Substitutions in a minibinder against a Deinococcus DUF6527 protein

A tryptophan set beside a tyrosine on a short helix is the landmark of this site on a DUF6527 family protein from an unclassified Deinococcus. Around it lie strands and loops that a 91-residue minibinder spans. All structures and outcomes here are a model's predictions, not laboratory measurements.

Target sequence: MTGPYPLIVAELLPGRENDPVQLRLPDGRVLDMGGAPIGTAFEIPQDSPQLQYWYRLRSAEYDRDHAASRGMYLIKVPCGLWFSPDKHVTPVTGVPADRHGWTVTGTLEDLTVSPSVAMNAGHEFGWHGWIGVNGTPPGRLSRDLDGRPF

Starting binder: MSLVELQYEAAREYIEKRFPGYDVDTLRILSDEEAEEYTDDEDVKVLVAKSKDGEQAFTAFAKPNGELIIMVNIGGSQAIDFINVNKNSRR

The tryptophan is the target's W54, covered at the start by binder I69, M71 and I80. The backbone of I80 also pairs with target W82, while R18 and F19 of the binder's first helix lie against target L81. Each mutant is compared with the reference, the best design so far.

1. G75D is predicted to improve binding. The glycine, in a binder loop, has no lasting contact. Aspartate rests against target A118 and N120 and hydrogen-bonds to the backbone of N120 and A121, probably anchoring the turn, since a carboxylate is a good partner for exposed amides. This mutant becomes the reference.

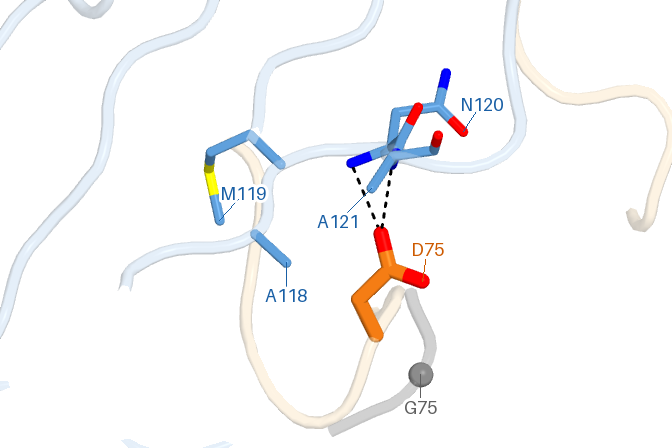
G75D near target A118, N120 and A121, with the old side chain gray, the new one orange and target residues blue. In every panel, a dashed line is a polar contact in that particular model; the text goes by what most predictions agree on, which may be fewer bonds.

2. With D75F and F82M, the modelled interface deteriorates. Methionine on the binder's fourth strand keeps target M33 and adds D32 and G34, but phenylalanine at 75 gives up the aspartate's hydrogen bonds and finds no stable partner. That loss is the likelier cause, though the substitutions are not separated.

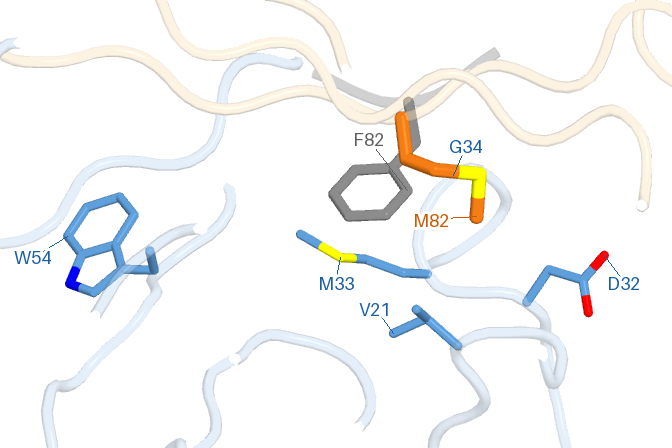
F82M with target V21, D32, M33 and G34.

3. D41N with M71F is predicted to improve binding. In a binder loop, asparagine removes a negative charge close to target E17 and hydrogen-bonds to it, while keeping the bond to N18. On the third strand, phenylalanine retains target Y53 and W54 and also reaches K87. Relieved repulsion and a broader hydrophobic face could both contribute, and both substitutions are carried forward.

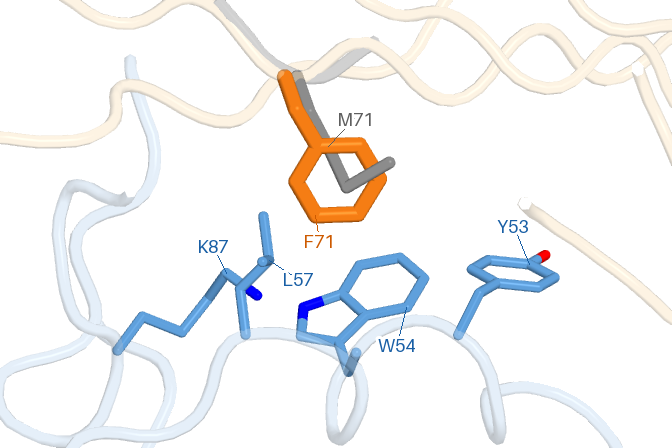
M71F with target Y53, W54 and K87.

4. F19H and F61N are predicted to impair binding severely. Histidine, just after the binder's first helix, hydrogen-bonds to target N120 but loses the phenylalanine's contact with L81. Asparagine on the second strand only grazes target Y53, where a ring lay before. Two hydrophobic contacts are traded for a polar one, apparently a poor exchange.

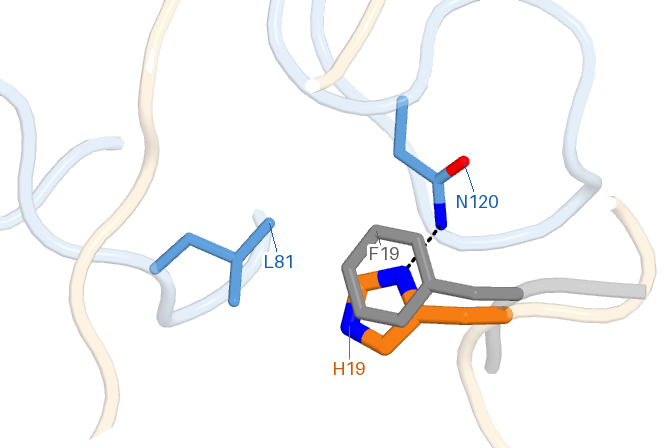
F19H with target L81 and N120.

5. Q78S and I80L leave the modelled interface essentially unchanged. On the fourth strand, serine still touches target K87 but lacks the glutamine's hydrogen bond. Leucine preserves the contact with target W54 and the backbone pairing with W82, and adds L74. Gain and loss may cancel, and the reference stands.

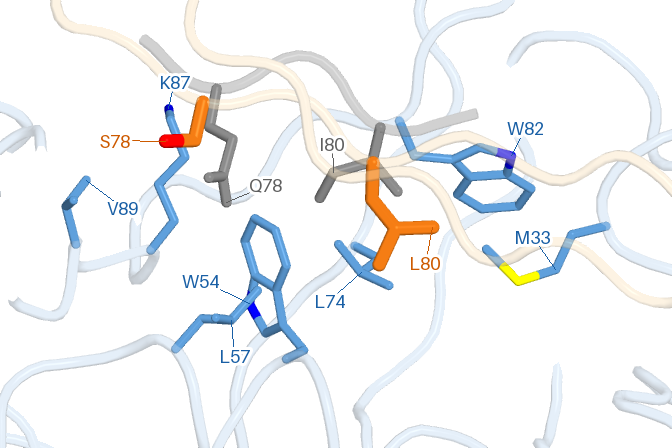
I80L and Q78S with target W54, L74, W82 and K87.

6. S77N is predicted to impair binding. Like serine, asparagine on this strand touches target W102, and it adds a hydrogen bond to the A118 backbone. Next door, binder Q78 exchanges its side-chain bond to target K87 for a backbone one. These contacts do not readily explain the result.

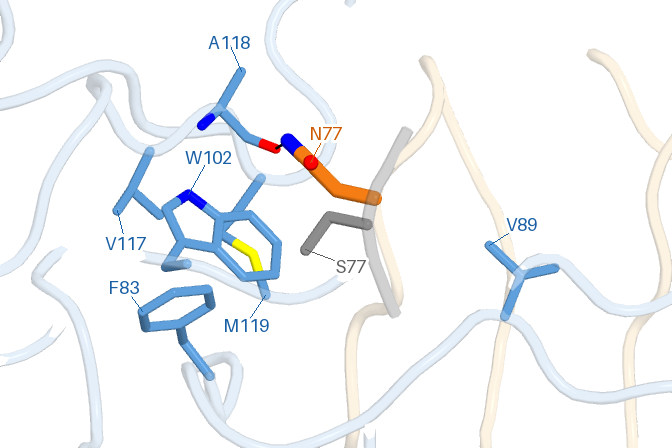
S77N with target W102, A118 and M119.

7. The pair R18K and I69V makes the modelled interface deteriorate. Arginine reaches from the first helix to the backbone of target C79 and F125, lying along L81, whereas lysine retains only the main-chain bond to N120. Valine on the third strand keeps target W54 and adds Y53, so suspicion falls mainly on the lysine, whose charge alone seems insufficient.

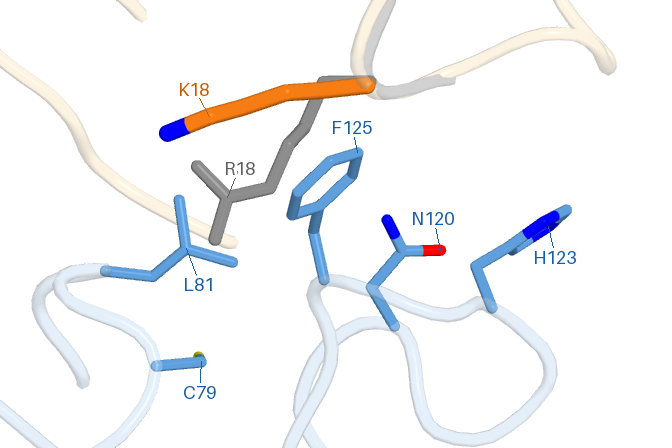
R18K with target C79, L81, N120 and F125.

8. R18H on its own is predicted to impair binding. The same contacts with target C79, F125 and L81 disappear, leaving the main-chain bond to N120. Arginine's length and forked guanidinium presumably let it bridge backbone carbonyls in a way that neither histidine nor lysine can.

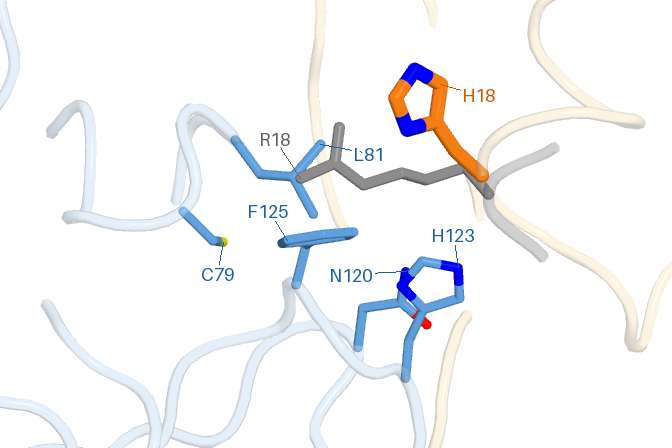
R18H with target C79, L81, N120 and F125.

9. With G54H and P64L, both in binder loops, the modelled interface deteriorates. Position 54 has no consistent contact before or after, and leucine only brushes target N18, against which the proline sat. Glycine and proline both shape turns, so altered loop geometry is a possible cause.

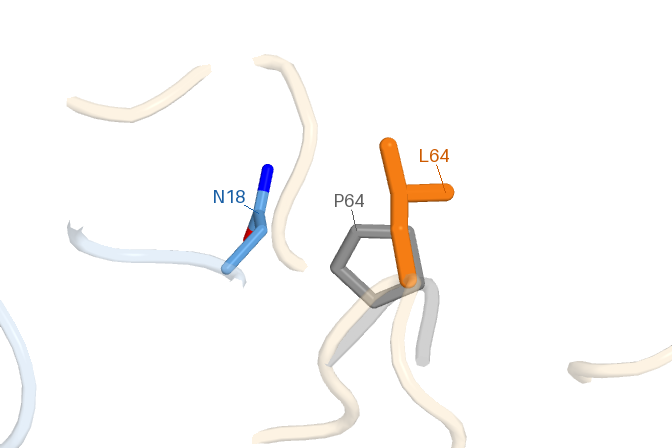
P64L beside target N18.

10. A79V and F82L are predicted to impair binding. Both gain contacts along the fourth strand: valine meets target L81 and M119, which alanine hardly reaches, and leucine adds V21 to M33. Elsewhere, binder F19 loses target N120 and binder I69 loses W54. The extra bulk at 79 may shift the fit, but the pair cannot establish that.

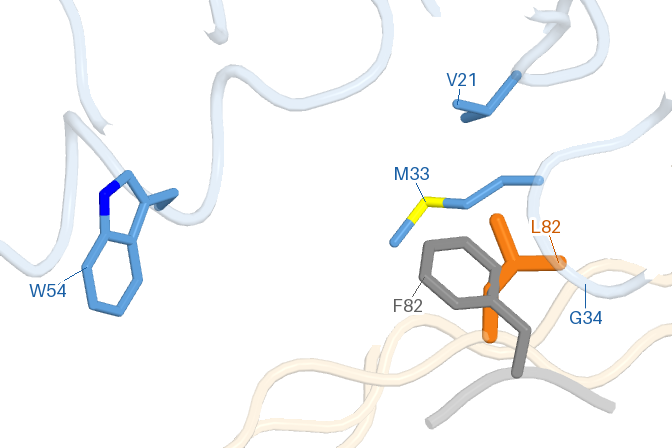
F82L with target V21, M33 and G34.

11. For F61E with E67D, the modelled interface deteriorates sharply. Glutamate scarcely meets target Y53, echoing the earlier asparagine. The shorter aspartate on the third strand loses the contact with target P20 and the hydrogen bond to the V21 backbone. This suggests that 61 needs a hydrophobic face and 67 needs reach, though neither is tested alone.

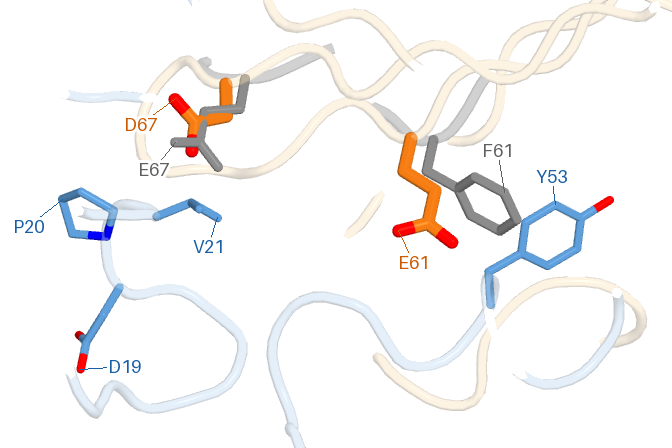
E67D and F61E with target P20, V21 and Y53.

12. E37D and Q56Y make no appreciable difference to predicted binding. Aspartate in the second helix loses a main-chain bond to target R56. In the binder loop, glutamine skims target V89 and tyrosine skims V92. Both positions appear peripheral, and neither substitution is kept.

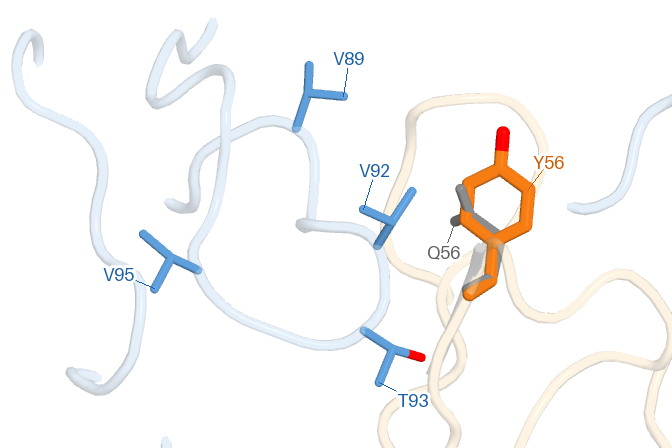
Q56Y near target V89 and V92.

13. With E55K and F82L, the modelled interface improves. The loop glutamate only grazes target V95, whereas the lysine's backbone pairs with that of V92, suggesting a repositioned loop more than a charge interaction. Leucine extends the phenylalanine's contact with target M33 to V21 and G34, and binder K87 gains a salt bridge to target D32. F82L also appeared in mutant 10, with the opposite outcome, so its partner substitution evidently matters. Both substitutions enter the reference.

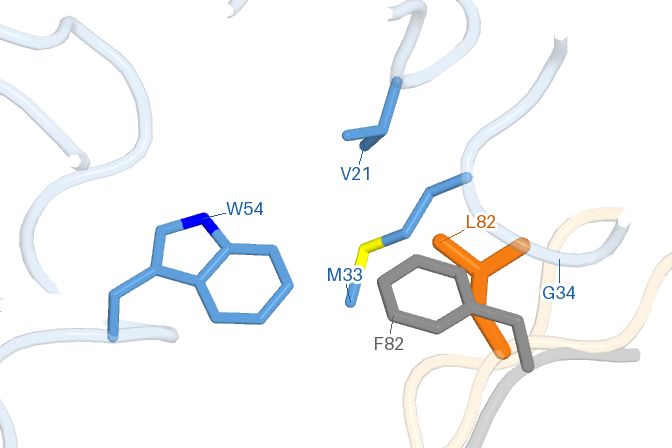
F82L beside target V21, M33 and G34.

14. R18D with F19Y is predicted to impair binding greatly. Aspartate touches target F125 but loses all of the arginine's hydrogen bonds, as one might expect of an acid facing carbonyls. Tyrosine hydrogen-bonds to target N120 and meets F125, but leaves L81. Binder D75 also loses its bond to the N120 backbone, so the disturbance seems to spread.

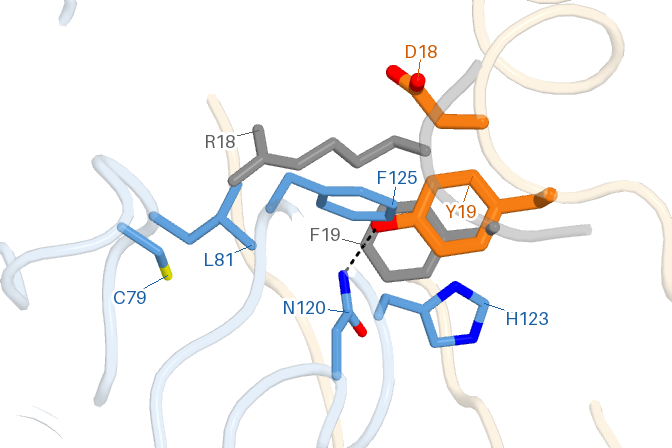
R18D and F19Y with target C79, L81, N120 and F125.

15. S77N and the reversion L82F cause the modelled interface to deteriorate. Asparagine again bonds to the target's A118 backbone, this time losing W102. Phenylalanine keeps target V21 and M33 and exchanges G34 for D32. S77N was already unfavorable alone, so this says little about position 82.

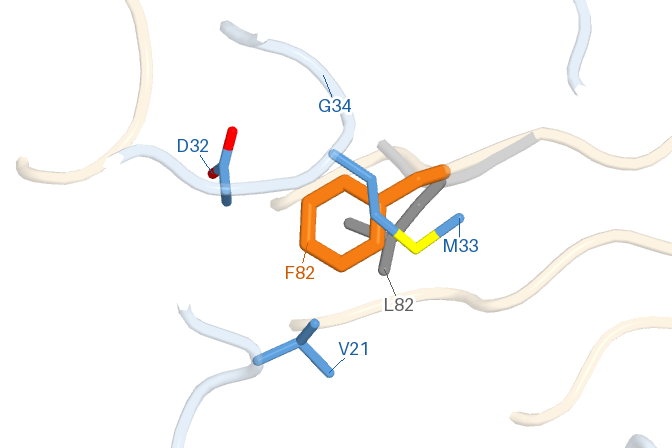
L82F with target V21, D32, M33 and G34.

16. N65H and A79L are predicted to impair binding markedly. Histidine keeps the loop's hydrogen bond to the target's N18 backbone and adds P20, while leucine contacts target L81, M119 and N120. Yet binder F19 loses L81, E67 loses P20 and I69 loses W54. The larger side chains probably displace their neighbors, consistent with the earlier valine at 79.

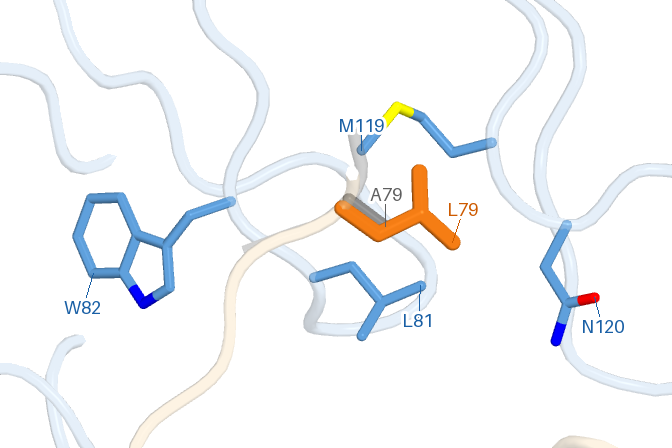
A79L with target L81, M119 and N120.

The best design is mutant 13, which carries D41N, E55K, M71F, G75D and F82L. Its interface is modelled with confidence, and it is predicted to bind far better than the starting design.

Final binder: MSLVELQYEAAREYIEKRFPGYDVDTLRILSDEEAEEYTDNEDVKVLVAKSKDGKQAFTAFAKPNGELIIFVNIDGSQAIDLINVNKNSRR

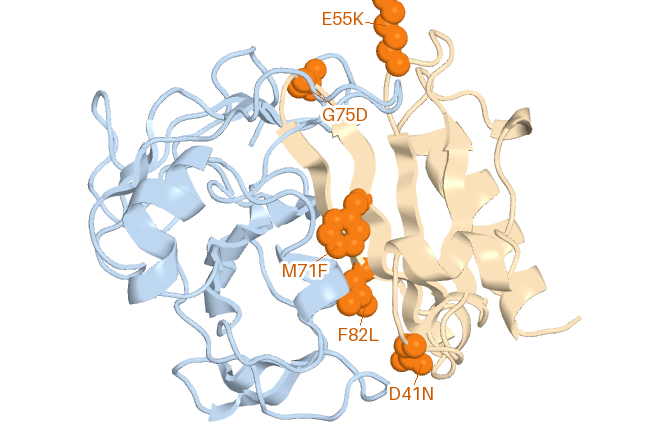
The final complex, with the target pale blue, the binder pale orange and side chains that differ from the start as orange spheres.

The predictions favor hydrophobic cover for the target's Y53 and W54, supplied by binder F61, I69 and F71, beside an aliphatic residue at 80 whose backbone pairs with target W82. Around target L81 and N120, they favor arginine at binder position 18 and aspartate at 75, both bonding to the target's backbone, and phenylalanine at 19. The evidence is most direct for 18 and 75, each changed alone. Along the target loop from E17 to V21, they favor neutral asparagine at 41, proline at 64 and the reach of glutamate at 67. Lysine at 55 with leucine at 82 is favored as a pair.

They argue against replacing R18, putting polar residues at 19 or 61, placing an acid near target E17, and enlarging S77 or A79, although much of this rests on paired substitutions. On this target, a larger side chain that gains contacts of its own is often accompanied by losses elsewhere and a poorer modelled interface.